# Design review: a nanobody against a helix-turn-helix protein

An exposed phenylalanine on a helix is the most distinctive feature of this site: a greasy aromatic ring with an arginine one helical turn before it and a lysine just after. The target is a helix-turn-helix DNA binding domain protein, and the binder is a nanobody. Structures and outcomes alike were computed by a model; nothing here was measured.

Target sequence: MMNDILKEIMTELDKLWNAEIDKAESTCDAGTFEVSRNHSSRAHGIHLAEQIVRTAFFKRGYVVSDE

Starting nanobody: QVQLQESGGGLVQAGGSLRLSCAASERTYSIATMGWFRQGPGKEREFAAAILLIFGTTYYADSVKGRFTISRDNDKNTVYLQMNSLKPDDTAVYYCAASEYLIEDGELTEEMVNYWGQGTQVTVSS

Predicted complex (target, then binder):
């Protein structure tokens, strides 16, 4: 139950991260570097959120299993 | 799978300096914290220093505060431990450690560590 919830949260965050990385790459290729940097910054923020979630679950005795 | 490769260990005189390096085999964003533990002769492995990779916040054991500095390369998967004013009591095998968890209580615990290096010997002679 809690491990399933953790996995679901991490999966959704990974989807958001991938979307931001794809946008950062496409806008960099198009030469709109300020927009590309904004997407990269959002991707970094998503990874921070993942670290926070992992840590919170670890403190309660739950860990992410390797997918 | 992340692999950690340490370098920079060796023999040094008391009062001297040494810089350890630890390179992760691949960039992975799941690693939140990197740091160093050490194990002296006949002692248990103990926390020495850690750095939060996103924030750059550093944490040190009391026994090394003011003498050791941990840092990271912003563009690479490498952390460094600069060890100054070395004492014979600093003689130990130093292990690089990587954790998927953030430090919230002042130190990295062994329970939090997901990946260990093989260790590098540091010997401080008097």
């Amino acid at each position: 139950m809690m491990n399933d919830i953790l996995k679901e949260i991490m999966t959704e965050l990974d989807k958001l991260w991938n979307a931001e990385i794809d946008k950062a790459e496409s806008t960099c290729d198009a030469g709109t570097f300020e927009v590309s940097r904004n997407h990269s910054s959002r991707a970094h923020g998503i990874h921070l959120a993942e670290q926070i979630v992992r840590t919170a679950f670890f403190k309660r005795g739950y860990v992410v299993s390797d997918e | 799978q992340v692999q950690l490769q340490e370098s920079g260990g060796g023999l040094v005189q008391a009062g001297g300096s040494l810089r350890l390096s630890c390179a992760a085999s691949e960039r992975t964003y799941s690693i939140a914290t990197m740091g160093w533990f050490r194990q002296g002769p006949g002692k248990e492995r103990e926390f020495a220093a850690a750095i939060l990779l996103i924030f750059g916040t550093t944490y040190y054991a009391d026994s090394v505060k003011g003498r050791f500095t941990i840092s990271r390369d912003n563009d690479k998967n490498t952390v460094y431990l600069q060890m100054n004013s070395l004492k014979p009591d600093d003689t130990a095998v130093y292990y690089c450690a990587a954790s998927e968890y953030l430090i919230e209580d002042g130190e990295l615990t062994e329970e939090m560590v997901n990946y260990w290096g093989q260790g590098t010997q540091v010997t401080v002679s008097s």

The ring is the target's Phe58, between Arg54 and Lys59. In the starting design, binder Tyr101 in CDR3 covered Phe58 and Arg54, while binder Glu100 and Glu104 formed salt bridges with Arg54 and Lys59. Binder Leu102 lay against target Gln51 and Ile52. CDR1 and CDR2 reached His47, Leu48 and Gln51 through binder Tyr29, Ala32, Ile54 and Phe55. This design was the first running best.

## 1. Positions 100 and 111

This variant changed glutamate 100 to leucine and glutamate 111 to lysine, both in CDR3. Predicted affinity was essentially unchanged, so the running best stayed. Glu100 had paired its charge with the target's Arg54; Leu100 rested against the same residue instead. That contact may have roughly offset the lost salt bridge. Residue 111 only grazed target Phe58 in either form.

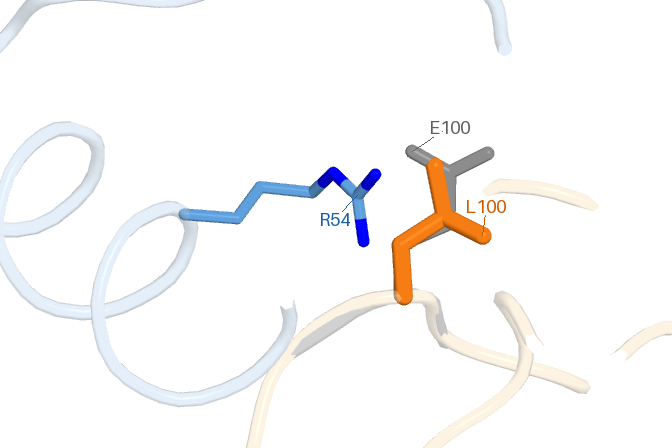
Glutamate 100 to leucine beside target Arg54, with the old side chain in gray, the new one in orange and the target in blue. Here and below, any dashes link polar atoms that lie close in one sampled model; the text counts only contacts that most of the models share.

## 2. Positions 54 and 101

Here isoleucine 54 in CDR2 became arginine and tyrosine 101 became glutamine. Computed binding went down, and the running best was kept. Ile54 had covered target Leu48, and Tyr101 had covered Arg54 and Phe58. The model could not place the variant reliably. A likely reason is that both replacements put polar groups where nonpolar surface had been buried.

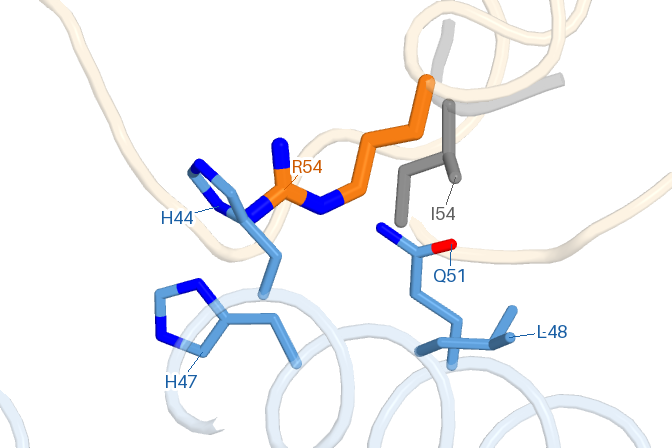
Isoleucine 54 to arginine, laid onto the earlier design's pose, near target His44, His47, Leu48 and Gln51.

## 3. Positions 29, 102 and 114

The replacements were tyrosine 29 to phenylalanine in CDR1, and leucine 102 to aspartate and asparagine 114 to valine in CDR3. Predicted affinity was lower, so none was kept. Tyr29 had touched target His47; Leu102 had lain against Gln51 and Ile52, with its backbone hydrogen-bonded to Thr55. Asn114 had no steady contact. No dependable pose emerged, perhaps because aspartate puts a charge beside nonpolar Ile52.

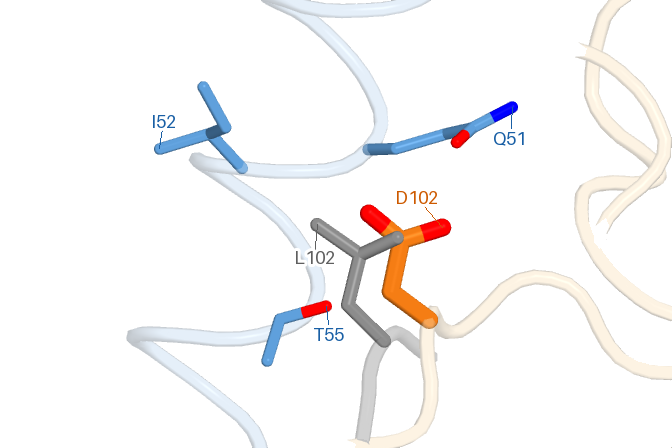
Leucine 102 to aspartate near target Gln51, Ile52 and Thr55.

## 4. Positions 32 and 101

This variant took alanine 32 in CDR1 to asparagine and tyrosine 101 to aspartate. Down went computed binding, and the running best stood. Ala32 had sat against target Gln51, and Tyr101 against Arg54 and Phe58. The new pose was unreliable. Aspartate could in principle attract Arg54, but it offers little to cover the Phe58 ring, which may explain the drop.

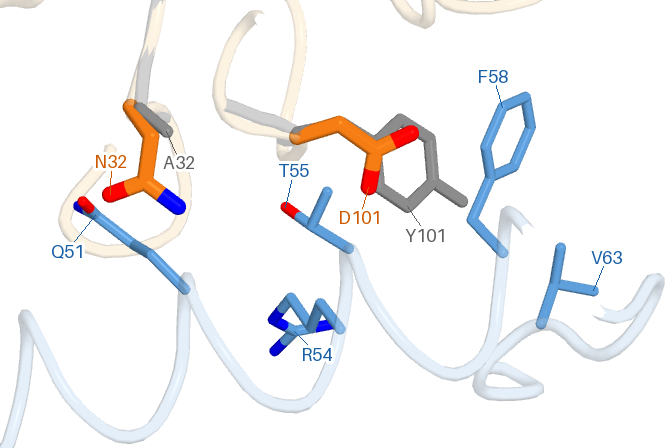
Tyrosine 101 to aspartate and alanine 32 to asparagine, laid onto the earlier design's pose, near target Gln51, Arg54, Thr55, Phe58 and Val63.

## 5. Positions 101, 102 and 111

Three CDR3 replacements came together: tyrosine 101 to tryptophan, leucine 102 to isoleucine and glutamate 111 to leucine. The model gave a lower predicted affinity, and all three were dropped. Each new side chain is nonpolar or aromatic, so lost greasiness is not the explanation. Tryptophan's extra size beside target Arg54 and Phe58 may have been a problem, but with no trustworthy pose the cause stays open.

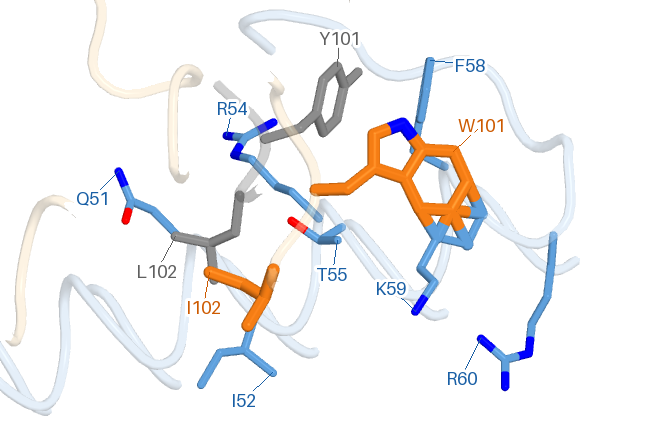
Tyrosine 101 to tryptophan and leucine 102 to isoleucine near target Gln51, Ile52, Arg54, Thr55, Phe58, Lys59 and Arg60.

## 6. Positions 29 and 32

In CDR1, tyrosine 29 became phenylalanine and alanine 32 became leucine. Computed binding went down; the running best was unchanged. Tyr29 had rested on target His47 and Ala32 on Gln51. One replacement removed a hydroxyl and the other added bulk, yet the model settled on no clear arrangement, so the contacts do not say which mattered.

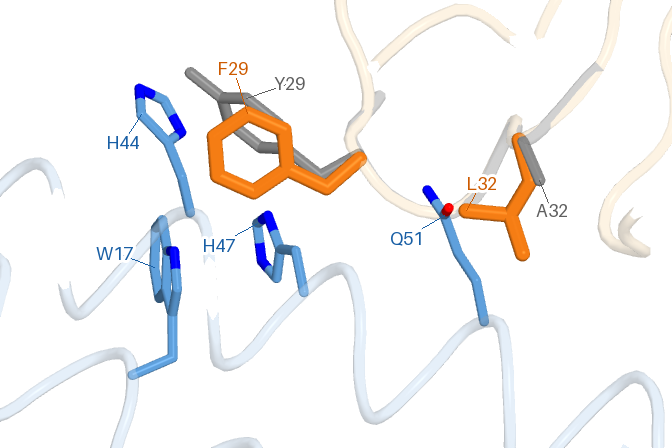
Tyrosine 29 to phenylalanine and alanine 32 to leucine, laid onto the earlier design's pose, near target Trp17, His44, His47 and Gln51.

## 7. Positions 32, 55 and 111

Alanine 32 to serine, phenylalanine 55 to glutamate in CDR2, and glutamate 111 to isoleucine made up this variant. Its predicted affinity was lower, and it was set aside. Phe55 had lain against target Leu48, a nonpolar match that a charged glutamate cannot reproduce. That is a plausible reason, though the pose was uncertain and the replacements were not separated.

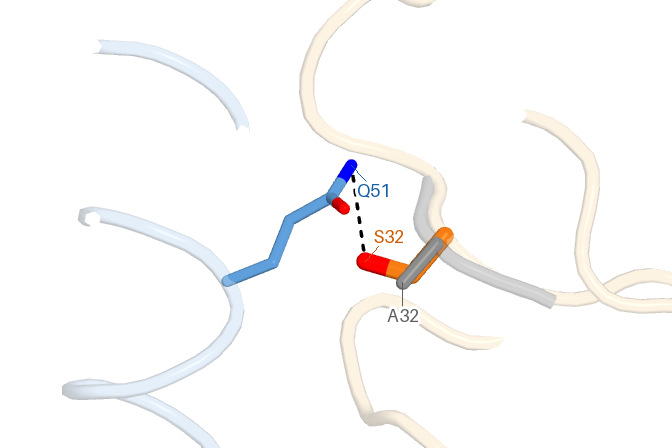
Alanine 32 to serine near target Gln51.

## 8. Positions 30, 54 and 100

This variant combined serine 30 to asparagine in CDR1, isoleucine 54 to threonine in CDR2 and glutamate 100 to leucine in CDR3. Predicted affinity was far higher, and all three replacements were carried forward in a new running best. Ser30 had merely brushed target Arg54. The Asn30 side chain hydrogen-bonded to the backbone of His47 and to Glu50 and Gln51, and also rested against His47 and Gln51. Thr54 gave up Leu48 for slight contact with His44 and Gln51, while Leu100 again replaced a salt bridge with contact to Arg54. Asparagine's new polar contacts probably helped, but the shares cannot be divided.

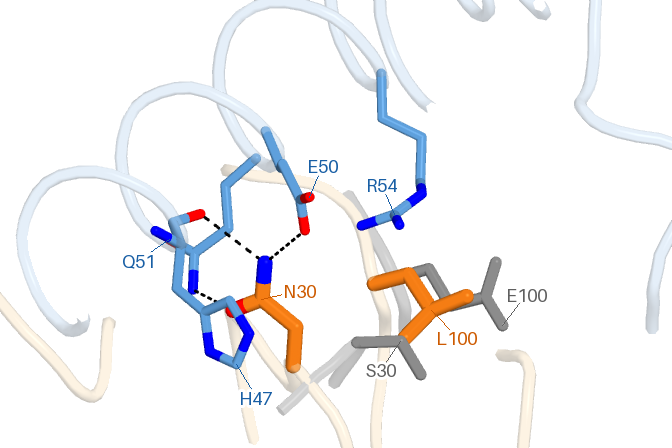
Serine 30 to asparagine and glutamate 100 to leucine near target His47, Glu50, Gln51 and Arg54.

## 9. Positions 28, 30 and 101

Threonine 28 in CDR1 became tyrosine, asparagine 30 returned to serine, and tyrosine 101 became aspartate. Computed binding went down sharply, leaving the running best in place. Thr28 had made only marginal contact with target His47, whereas Asn30 and Tyr101 were both well engaged. No reliable pose replaced them. Serine's shorter side chain and the missing aromatic ring may both have contributed.

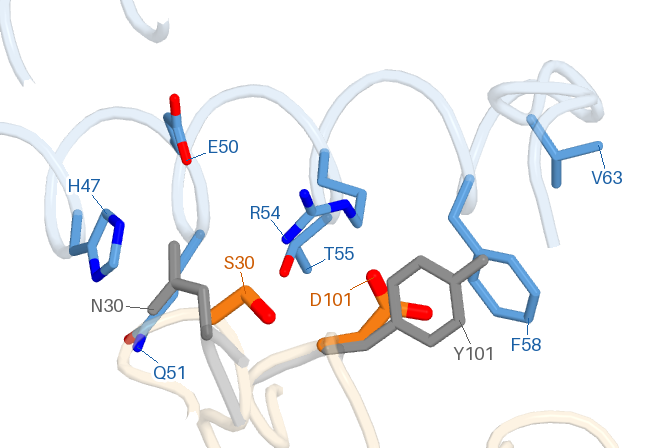
Asparagine 30 to serine and tyrosine 101 to aspartate, laid onto the earlier design's pose, near target His47, Glu50, Gln51, Arg54, Thr55, Phe58 and Val63.

## 10. Positions 101 and 115

Two CDR3 tyrosines were replaced: tyrosine 101 to valine and tyrosine 115 to arginine. Predicted affinity was higher, and both replacements joined the running best. Val101 kept contact with target Arg54 and Phe58 and added Thr55 and Val64. Arg115 formed a salt bridge with Asp66, where Tyr115 had only skimmed Glu67. Binder Tyr29 also gained a hydrogen bond to Asp66, and Leu100 reached Val64; Asn30 and Leu102 each gave up a minor contact. Opposite charges at Asp66 offer a likely partial reason.

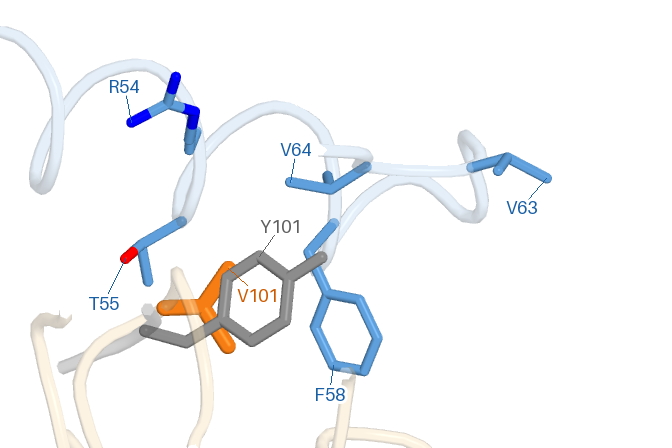
Tyrosine 101 to valine near target Arg54, Thr55, Phe58, Val63 and Val64.

## 11. Positions 30 and 114

This variant changed asparagine 30 to glutamine and asparagine 114 to phenylalanine. The predicted affinity was lower, so both asparagines stayed. Gln30 left target His47, Glu50 and Gln51 and bonded instead to the backbone of Asp66. Tyr29 moved from Asp66 to His47. Asn114's hydrogen bond to the backbone of Val64 disappeared, as phenylalanine cannot make one through its side chain. Glutamine's extra length may have upset the CDR1 arrangement.

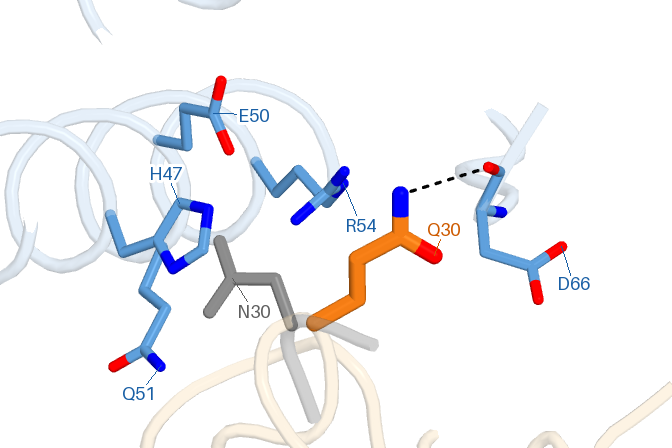
Asparagine 30 to glutamine near target His47, Glu50, Gln51, Arg54 and Asp66.

## 12. Positions 29, 102 and 112

The replacements were tyrosine 29 to asparagine, leucine 102 to serine and methionine 112 to phenylalanine. Computed binding fell by a large margin, and the running best remained. Tyr29 had engaged target Asp66, Leu102 had covered Gln51, and Met112 had touched Phe58. None of these contacts could be placed dependably afterwards. Two replacements cut side-chain bulk, a possible cause that the grouping leaves unproven.

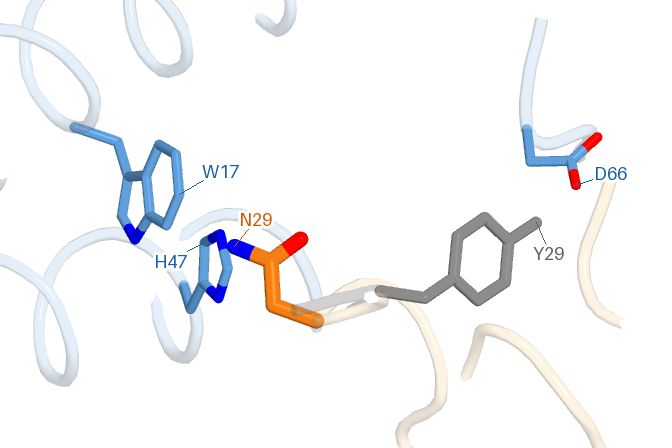
Tyrosine 29 to asparagine, laid onto the earlier design's pose, near target Trp17, His47 and Asp66.

## 13. Positions 29 and 30

Tyrosine 29 to serine and asparagine 30 to glutamine were tried side by side. Predicted affinity was again lower, and neither was adopted. Ser29 shifted from target Asp66 to His47, with a backbone hydrogen bond to Gln51. Gln30 kept only faint contact with Arg54 and Asp66. The loss of Asn30's hydrogen bonds probably outweighed what Ser29 gained.

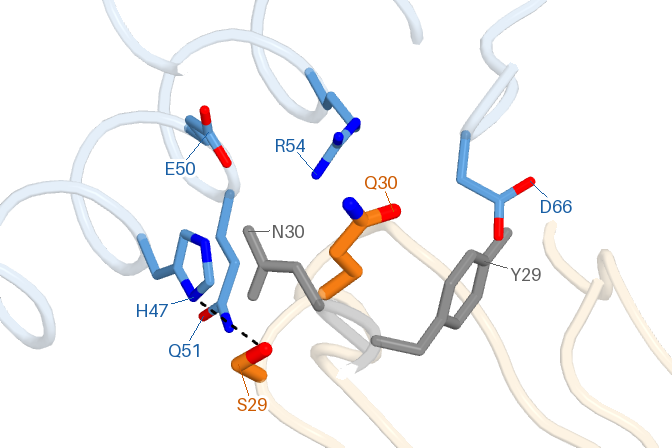
Asparagine 30 to glutamine and tyrosine 29 to serine near target His47, Glu50, Gln51, Arg54 and Asp66.

## 14. Positions 30 and 108

Asparagine 30 went back to serine, and leucine 108 in CDR3 became phenylalanine. Computed binding went down, so Asn30 was retained. Residue 108 had no steady target contact in either form, which points toward position 30 without proving it. Ser30 only skimmed target Gln51 and Arg54, and Tyr29 moved from Asp66 to His47. Serine is probably too short to make asparagine's contacts.

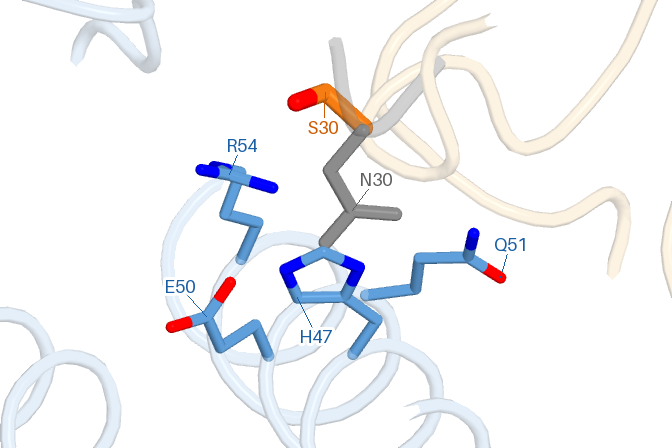
Asparagine 30 to serine near target His47, Glu50, Gln51 and Arg54.

## 15. Positions 28 and 31

In CDR1, threonine 28 became arginine and isoleucine 31 became leucine. Predicted affinity was higher, and both were carried into a new running best. Thr28 had scarcely met target His47; Arg28 lay against Trp17 and Ile21 and formed a salt bridge with Glu25. The backbone of Leu31 hydrogen-bonded to Gln51, as did Thr54. The new charge pair with Glu25 is a likely contributor.

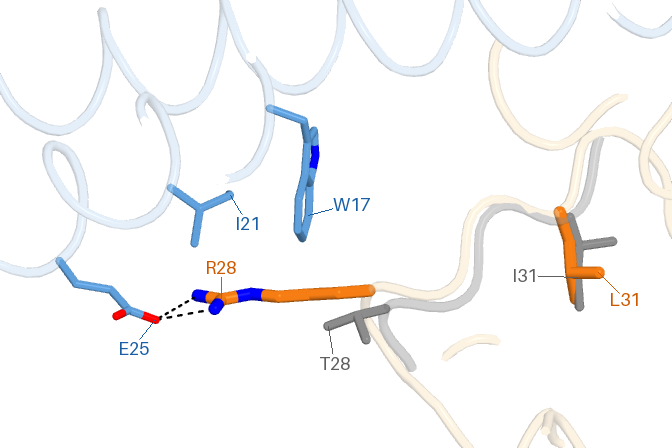
Threonine 28 to arginine and isoleucine 31 to leucine near target Trp17, Ile21 and Glu25.

## 16. Positions 28 and 115

Arginine 28 became alanine, and arginine 115 returned to tyrosine. Computed binding dropped steeply, and both arginines were kept. Ala28 had no steady target contact. Tyr115 held a hydrogen bond to target Asp66 in place of the salt bridge, while Tyr29 let go of Asp66. Removing two positive charges near acidic target residues may account for much of the fall.

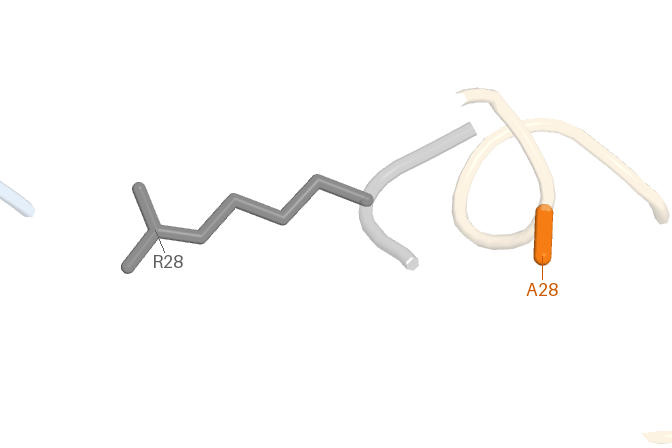
Arginine 28 to alanine, with the old binder laid onto the new pose and no target residue close enough to be drawn.

## 17. Positions 28 and 111

This time arginine 28 became glutamate and glutamate 111 became methionine. The predicted affinity was far lower, and the running best held. Glu28 kept none of Arg28's contacts with target Trp17, Ile21 and Glu25; like charges would be expected to repel at Glu25. Met111 touched Phe58 more weakly than Glu111 had, so position 28 may not carry the whole loss.

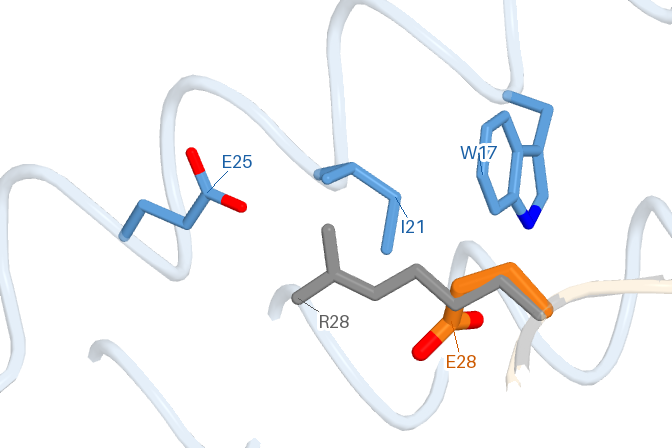
Arginine 28 to glutamate near target Trp17, Ile21 and Glu25.

## 18. Positions 55 and 102

Phenylalanine 55 became serine and leucine 102 became alanine. Computed binding went down heavily, and both original residues stayed. Ser55 no longer met target Leu48, though Thr54 moved onto it. Ala102 preserved the backbone hydrogen bond to Thr55 but not the side-chain contact with Gln51. Lost nonpolar bulk at both positions is the likely reason.

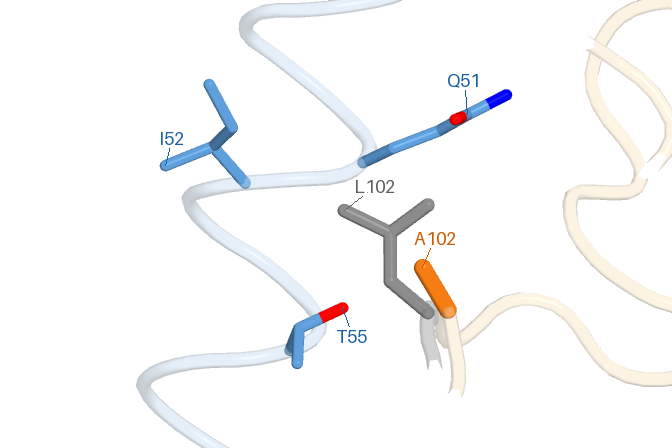
Leucine 102 to alanine near target Gln51, Ile52 and Thr55.

## The final design

The overall best was the variant with Arg28 and Leu31, which also carried Asn30, Thr54, Leu100, Val101 and Arg115. Its predicted affinity was far higher than the starting design's, with moderate confidence in the modelled interface.

Final nanobody: QVQLQESGGGLVQAGGSLRLSCAASERRYNLATMGWFRQGPGKEREFAAAILLTFGTTYYADSVKGRFTISRDNDKNTVYLQMNSLKPDDTAVYYCAASLVLIEDGELTEEMVNRWGQGTQVTVSS

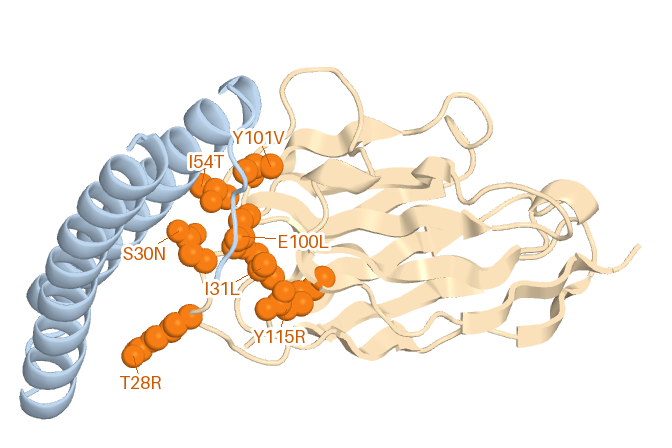
The whole final complex, with the target in pale blue, the binder in pale orange and the side chains that differ from the start as orange spheres.

## What this target wants from a binder

The predictions favor positive charge facing the target's acidic residues: arginine at binder position 28 for Glu25, alongside Trp17 and Ile21, and arginine at 115 for Asp66. Alanine or glutamate at 28 coincided with large predicted losses, though always with a second replacement.

Position 30 favors asparagine, whose side chain suits His47, Glu50 and Gln51; serine and glutamine both did worse in company. Tyrosine is the safest choice at 29, and alanine at 32.

Around Phe58 and Arg54, the predictions favor a compact nonpolar side chain at 101, where valine fared better than tyrosine in a paired change. Glutamine, aspartate and tryptophan there all came in losing variants. Leucine suits 102, and phenylalanine suits 55 against Leu48; polar or smaller replacements at either are best avoided. Leucine at 100 looks acceptable, but its own effect was never isolated. Glu104, never varied, is worth keeping for its modelled salt bridge with Lys59, as is Asn114 for its bond to the backbone of Val64.